A binder at this site on a bacterial SWIM-type domain-containing protein has to accommodate acidic side chains, polar amides and aromatic rings within one small area, spread over helices, strands and loops. Covering the nonpolar groups can pay, but any polar group buried with them gives up water and needs another partner. All structures and binding outcomes described here are computed, and none comes from an experiment.

Target sequence: MPLENDATIAAELKSLGYRNIAAFDEEATGGEAWAYYENSQIENAVVYRNKISGRVGNFFEKYDVRLTLHGQEISSTCTCGSGQHICRHAITLLYGWVNDAADFVNLEDVLIDIAKLDKAHLLNIVANIIQQQPHMADIFLARKKLDWDEIDPEPFP

Starting nanobody (VHH) sequence: QVQLQESGGGLVQAGGSLRLSCAASGNIGSFFITGWYRQAPGKERELVAGISSTGYPQYADSVKGRFTISRDNAKNTVYLQMNSLKPEDTAVYYCAVTTRRSRFSSDPYAYWGQGTQVTVSS

This is the structural model for those sequences.
């Protein structure tokens, strides 16, 4: 689906362009993230409403990156541990978004399809995810006082 | 279809030099990254060096300062200049390329060459 026609993707993500990211990169790192992007791999690239995520790396390293846009403000996390508010891996994911958005999986489409499954099938999917990635059980076992609606403030129909 | 052919391997004394070439043919479009990998007997294949479409290089720590990757766009060829060769550099050397799209997959290399043997004797 062409990006401009996907109403599930936030307007602030759709409005980003290469020059926006290049100007930000120049200000933040002197353009260093572009060099990193040119050698990058971006696995599991996902867009979901106002968020993008992916496993960003180069020939020798890989990191998990998540970004959220609120208007013109960007918040991010990255497993690189750099301590910077927005690291070069996060900027790399932004470059990937503006240059190669069609290669991002829209999570909304995935969730709409799986929301058609009954509860038993959905629980089986969750169980399989936890079996493959045991650390994900922490979300459920600790009962961290999560408001399940706040994991996604727009619950699926 | 893209075909990659490595050349320039051979037998060389420790301390010597070799220059590997990776010539691309077919519909090469815009490659995103070209990388050189090597595989010694009984070991896993490892990345040695890579170069972006605009010429930005990266190197494994084990070859920094000794190997230089370069690109000749007019000839659709990527080179690996290997200097100060050591016996541990002995391996089959492969070139591989990513496309802009393939780098989003867990196996990002879209095309591989068949390899060229490099043997460094003491």

Residues are numbered sequentially along each chain, without an antibody numbering scheme. In the starting model, the binder's CDR1, CDR2 and nearby framework meet the target around Glu38, Asn39, Phe59 and Phe60, while CDR3 reaches Ile42, Asp100 and Asp103. Each mutant is built from, and compared with, the best design so far, called the incumbent. Mutations always refer to the binder.

The first mutant combines Ile33Ser in CDR1 with Tyr109Asp in CDR3, and predicted affinity decreases. Binder Ile33 rests against target Asn39 and Phe59, whereas Tyr109 only grazes Gln41 and Phe59. Both mutations remove nonpolar surface near the same target ring, a plausible cost, but the mutant cannot be placed reliably and the two effects cannot be separated.

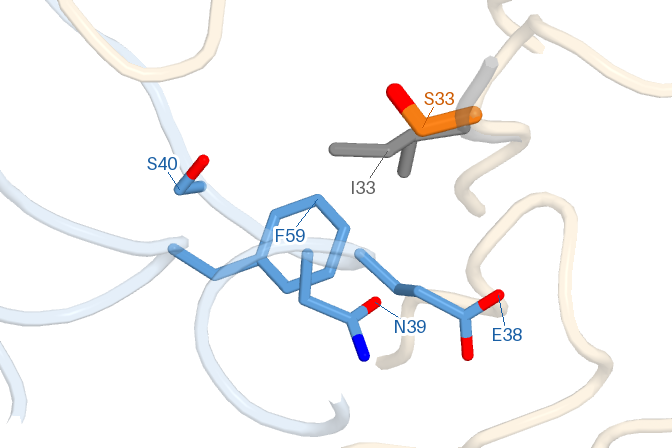
Ile33Ser, laid onto the earlier pose, near target Asn39 and Phe59, with the old side chain gray, the new one orange and target residues blue. Each close-up shows one of several predicted models, with close polar atoms joined by dashes; the text follows the consensus of the predictions, so the two can differ.

Ile33Ser alone is also predicted to diminish binding, again without a dependable binding geometry. This mutation is therefore unfavorable even with Tyr109 intact. The likely reason is that a short, polar serine cannot cover target Phe59 as the branched hydrocarbon of isoleucine does.

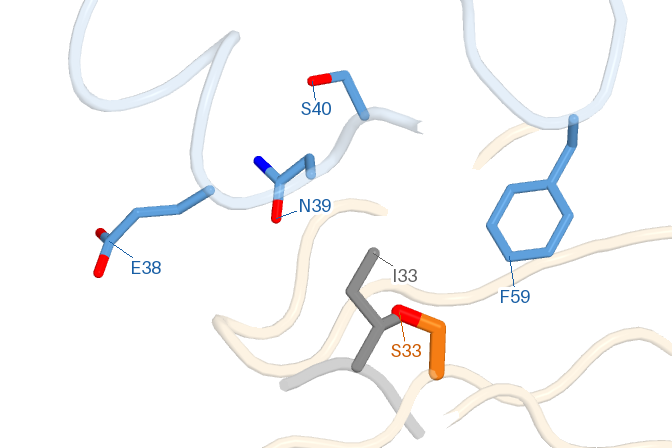
Ile33Ser beside target Glu38, Asn39, Ser40 and Phe59.

With Arg100Leu and Arg101Ile in CDR3, predicted affinity falls. In the incumbent, binder Arg100 forms a salt bridge with target Asp100, and Arg101 forms one with target Asp103. Aliphatic side chains can replace neither and may leave the carboxylates without partners, although the model is too uncertain to show this or to say which arginine matters more.

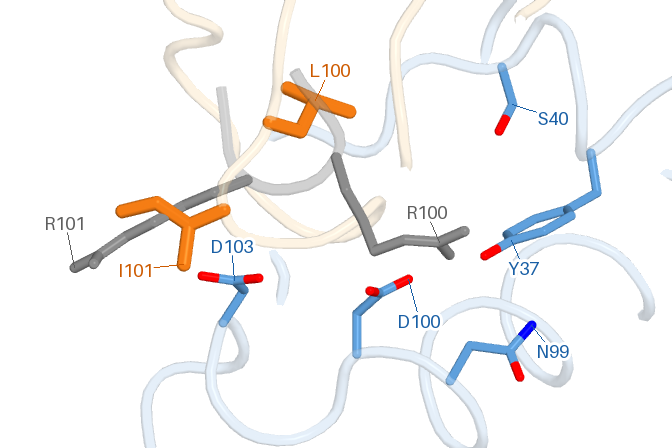
Arg100Leu and Arg101Ile, laid onto the earlier pose, near target Tyr37, Asp100 and Asp103.

The CDR2 pair Gly50Glu and Tyr56His lowers predicted affinity. Binder Gly50 lies at the edge of contact with target Phe59, and Tyr56 leans on Ala35 while its backbone hydrogen-bonds to Asn39. Glutamate would bring bulk and charge toward an aromatic ring, and histidine offers less surface than tyrosine. Either could be responsible, as no trustworthy complex emerges.

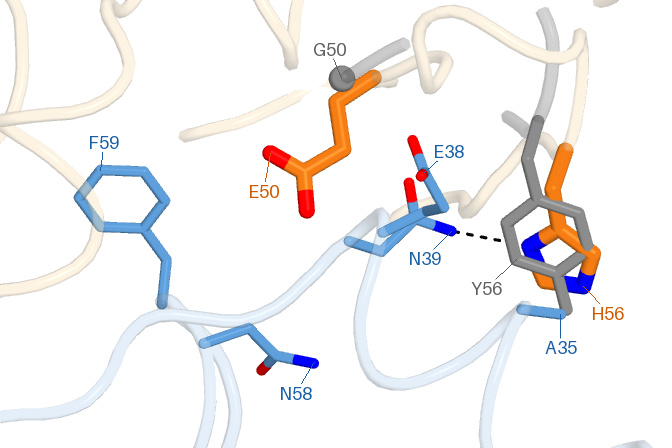
Gly50Glu and Tyr56His with target Ala35, Asn39 and Phe59.

Tyr56Met with Gln58His, also in CDR2, is predicted to weaken binding. Binder Gln58 lies against target Asn39, Asn58 and Phe59 and hydrogen-bonds to Asn58. A rigid imidazole may not reproduce the reach of that amide, and methionine gives up the ring beside target Ala35. The mutant's position remains unresolved, so both explanations are tentative.

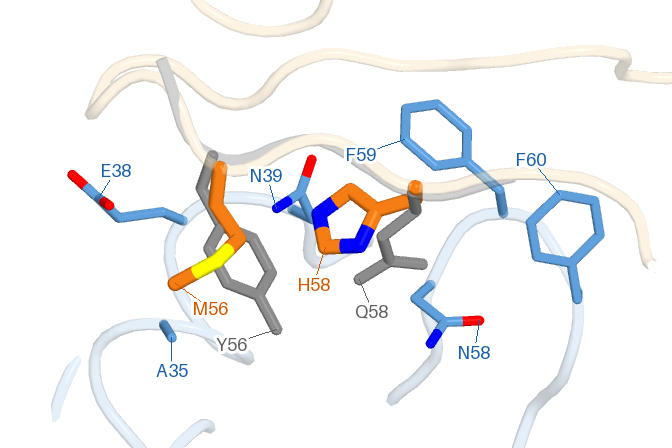
Tyr56Met and Gln58His, laid onto the earlier pose, near target Ala35, Asn39, Asn58 and Phe59.

Predicted affinity decreases when Ile33Val in CDR1 accompanies Ser106Tyr in CDR3. Valine preserves the branched, nonpolar character facing target Phe59 but is one carbon shorter. Tyrosine adds a large ring where binder Ser106 only brushes target Glu43. With no reliable arrangement for the mutant, lost coverage cannot be distinguished from crowding.

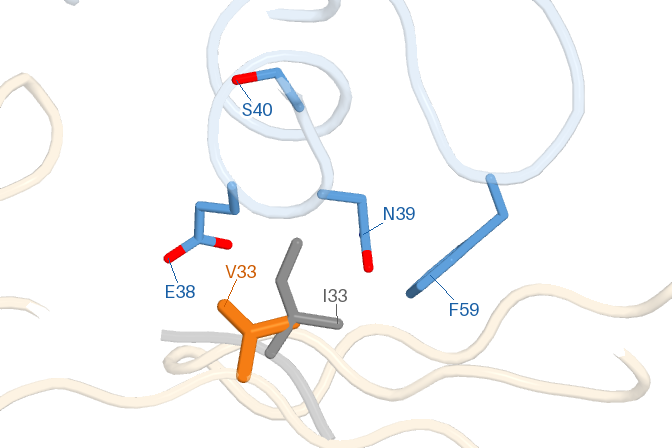
Ile33Val, laid onto the earlier pose, near target Asn39 and Phe59.

The single CDR2 mutation Ile51Phe reduces predicted affinity and leaves the binding mode uncertain. Binder Ile51 has only marginal contact with target Asn39 and Phe59, so the contacts do not explain the result. A larger ring might disturb the shape of the loop itself.

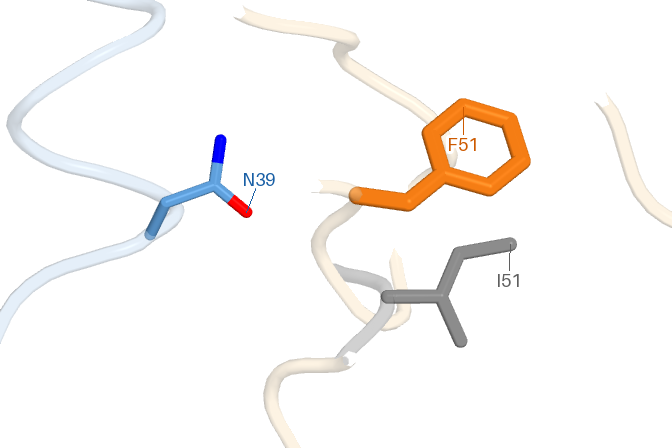
Ile51Phe near target Asn39.

Ser52Phe in CDR2 together with Phe104Tyr in CDR3 is predicted to boost binding, and this mutant becomes the incumbent. The binder shifts on the target. Where Ser52 met target Glu38, Phe52 spreads across Asn39, Ser40, Asn58 and Phe59. Binder Phe104 occupied a largely nonpolar pocket formed by target Ile42, Ala45, Asp100, Asp103 and Phe104, but Tyr104 lies outside it, against Asn44, Val46 and Val105.

Other contacts move as well. Binder Ile33 trades target Asn39 for Gln41, Gln58 hydrogen-bonds to the backbone of Phe59, and Arg100 switches its salt bridge from Asp100 to Asp103. Broader coverage by Phe52 is a plausible benefit, but neither mutation can be credited alone.

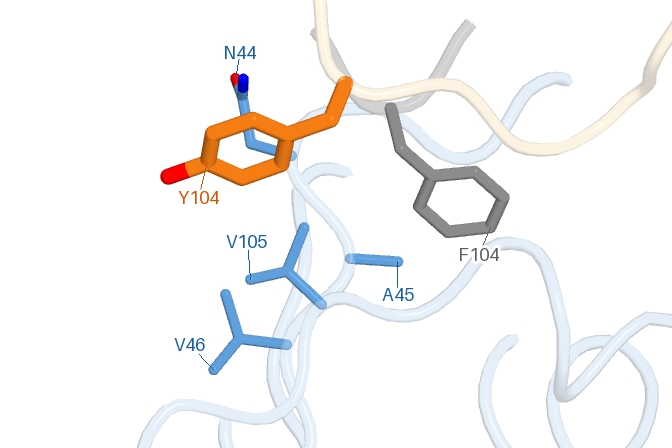
Phe104Tyr near target Asn44, Ala45, Val46 and Val105, with the old binder laid onto the new pose.

Phe32Ile in CDR1 and Tyr59Trp in CDR2 produce a large decrease in predicted affinity, with no credible placement of the binder. In the incumbent, binder Phe32 has no persistent target contact and Tyr59 only skims target Phe60. Such sparse contacts do not account for the loss, which may instead reflect altered support for the loops.

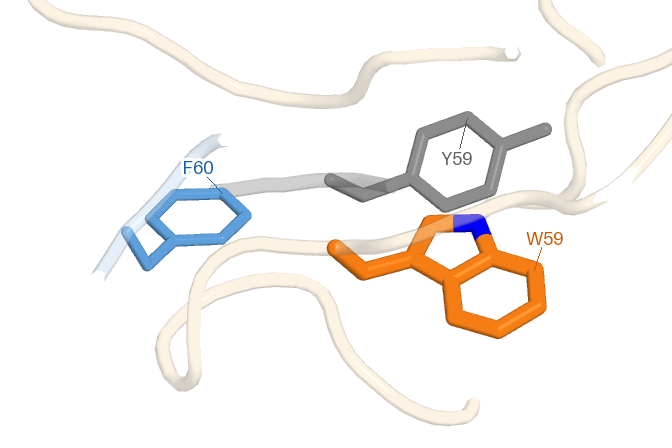
Tyr59Trp beside target Phe60.

Gly50Asn in CDR2 with Ser102Gly in CDR3 is predicted to diminish binding. Binder Asn50 remains as peripheral to target Phe59 as glycine was, and Gly102 only grazes Ile42 and Asp103, loosening the serine's contact with Asp103. New contacts form elsewhere, but binder Phe52 leaves target Asn58 and Phe59, and Gln58 loses its backbone hydrogen bond to Phe59. This weaker hold on the aromatic loop probably contributes.

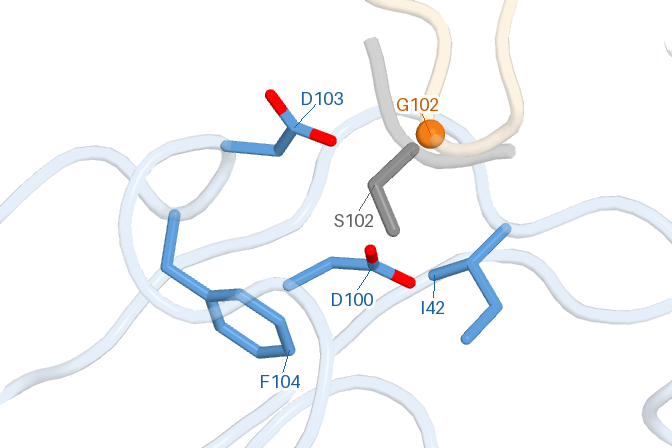
Ser102Gly facing target Ile42, Asp100, Asp103 and Phe104.

Combining Gln58Glu in CDR2 with the CDR3 reversion Tyr104Phe decreases predicted affinity. Binder Glu58 stays against target Asn58, Phe59 and Phe60, but hydrogen-bonds to Asn58 instead of the Phe59 backbone. Binder Phe104 returns to the pocket by target Ile42, while Arg103 displaces Arg101 at target Tyr37 and Arg100 loses its salt bridge to Asp103. Refilling the pocket this way apparently does not offset the rearrangement, the new charge beside aromatic rings, or both.

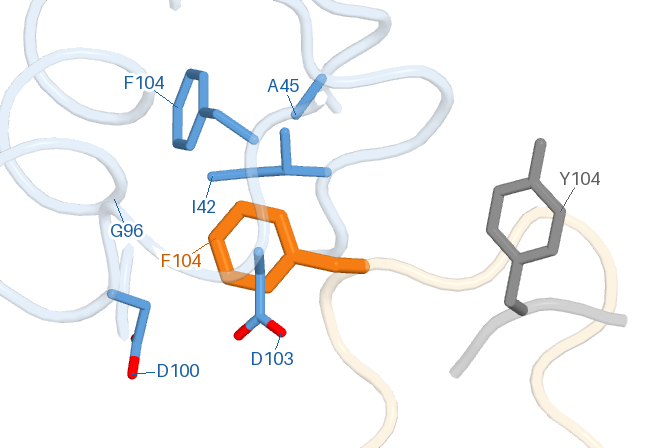
Tyr104Phe among target Ile42, Ala45, Gly96, Asp100, Asp103 and Phe104, with the old binder laid onto the new pose.

Ile33Val on its own leaves predicted affinity essentially unchanged and is not retained. Valine keeps the isoleucine's contacts with target Gln41 and Phe59, and the backbone of binder Pro108 gains a hydrogen bond to Gln41. A smaller branched hydrocarbon seems sufficient here. This casts suspicion on Ser106Tyr in the earlier pair, although that mutant had a different parent.

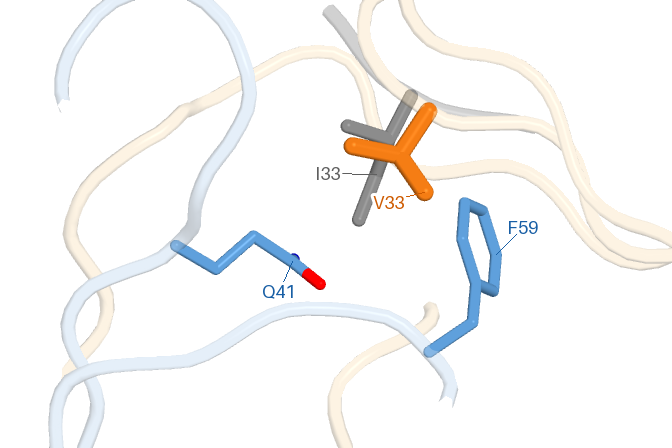
Ile33Val against target Gln41 and Phe59.

Tyr56Val in CDR2 is predicted to weaken binding. Valine still touches target Asn39, as the tyrosine does, but binder Arg101 loses its hydrogen bond to the backbone of target Tyr37. The larger ring may help hold the neighboring interface in place, which would also fit the losses in mutants carrying histidine or methionine here.

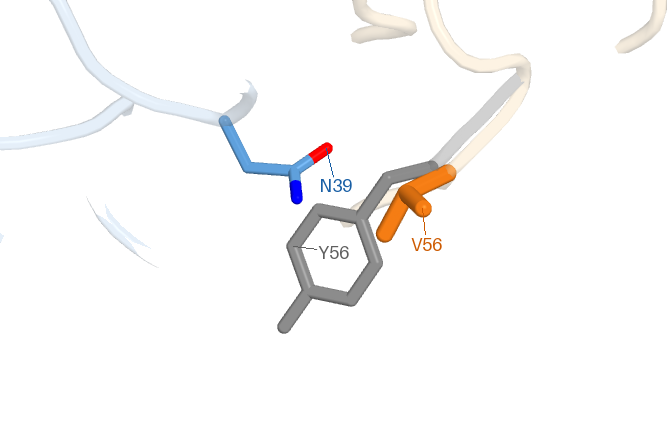
Tyr56Val next to target Asn39.

Predicted affinity drops sharply with Gln58Trp in CDR2 and Tyr104His in CDR3. Tryptophan removes the amide that bonds to the backbone of target Phe59 and adds considerable bulk beside Asn58 and Phe60. Histidine shortens the ring that meets target Asn44, Val46 and Val105. No well-defined complex results, so the contribution of each is unknown.

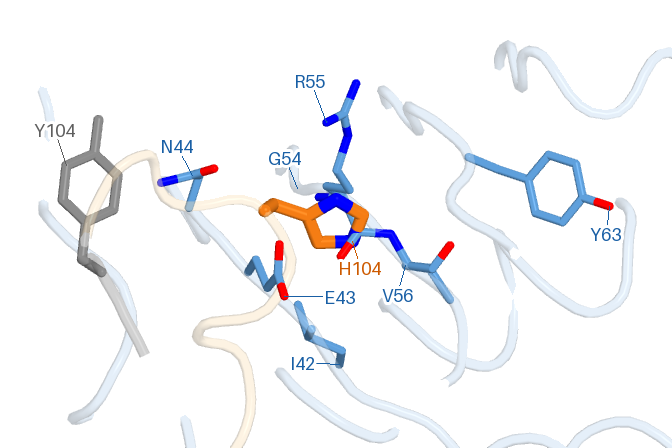
Tyr104His, laid onto the earlier pose, near target Ile42, Glu43, Asn44 and Arg55.

Ser102Ile in CDR3 gives a large increase in predicted affinity, and the mutant becomes the incumbent. Binder Ser102 contacted only target Asp103, whereas Ile102 settles among target Ile42, Ala45, Asp100, Asp103 and Phe104, the pocket originally occupied by binder Phe104. Binder Tyr104 also gains hydrogen bonds to the backbone of target Ala45 and Val105. The gain belongs to this single mutation and most likely comes from burying a hydrocarbon in a pocket that serine and glycine are too small to fill.

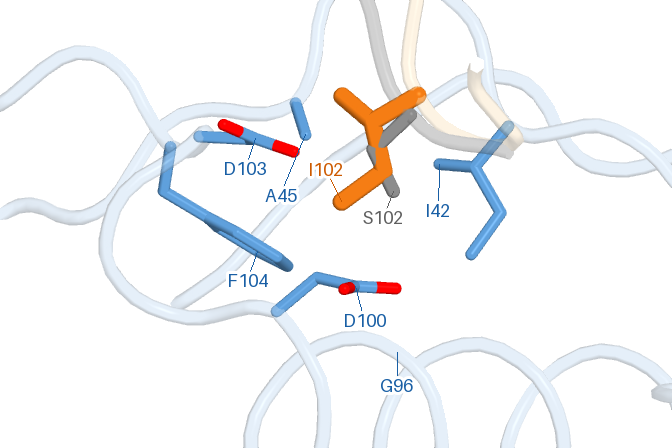
Ser102Ile among target Ile42, Ala45, Gly96, Asp100, Asp103 and Phe104.

The adjacent CDR3 mutations Arg103Val and Tyr104Ile are predicted to boost binding, and both are kept. Binder Val103 gives up the arginine's salt bridge to target Glu43 but preserves backbone-to-backbone hydrogen bonds with Ile42 and Asn44. Ile104 loses the tyrosine's hydrogen bonds and scarcely reaches target Asn44, while binder Ser105 gains hydrogen bonds to Glu43 and Asn44. Valine and isoleucine both favor extended backbones, so they may stabilize pairing with the target strand, though their separate effects are untested.

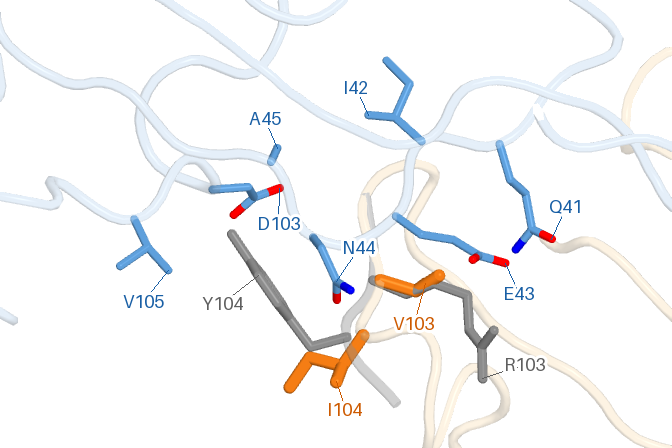
Arg103Val and Tyr104Ile near target Ile42, Glu43, Asn44 and Val105.

This last mutant is the best design overall, with a confidently modelled interface and far higher predicted affinity than the start. Its net mutations are Ser52Phe, Ser102Ile, Arg103Val and Phe104Ile, the last reached by way of tyrosine.

Final sequence: QVQLQESGGGLVQAGGSLRLSCAASGNIGSFFITGWYRQAPGKERELVAGIFSTGYPQYADSVKGRFTISRDNAKNTVYLQMNSLKPEDTAVYYCAVTTRRIVISSDPYAYWGQGTQVTVSS

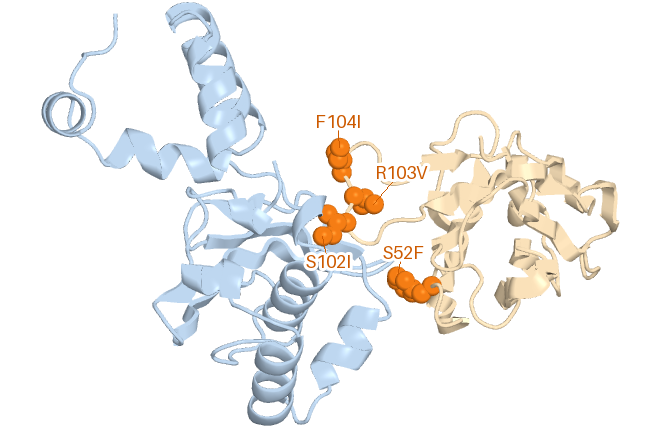
The final complex, with the target pale blue, the binder pale orange and side chains that differ from the start shown as orange spheres.

The predictions favor a binder that fills the pocket between target Ile42, Ala45 and Phe104 with a nonpolar side chain, here Ile102, and pairs its backbone with target Ile42 and Asn44. Binder positions 103 and 104 can be branched and aliphatic, with Ser105 supplying polar partners for target Glu43 and Asn44. The favored design keeps Arg100 for a salt bridge to target Asp103 and Arg101 for hydrogen bonds around Tyr37, Glu38 and Ser40.

Around target Asn39, Phe59 and Phe60, the predictions favor isoleucine or valine at binder position 33, aromatic rings at 52 and 56, and glutamine at 58, with framework Leu47 and Ala60 completing the cover. They disfavor serine at 33, phenylalanine at 51, valine at 56 and a small side chain at 102. On the weaker evidence of paired mutations, they also argue against removing both Arg100 and Arg101, replacing Gln58, enlarging Gly50, or changing Phe32 and Tyr59 together merely because they make little contact with the target.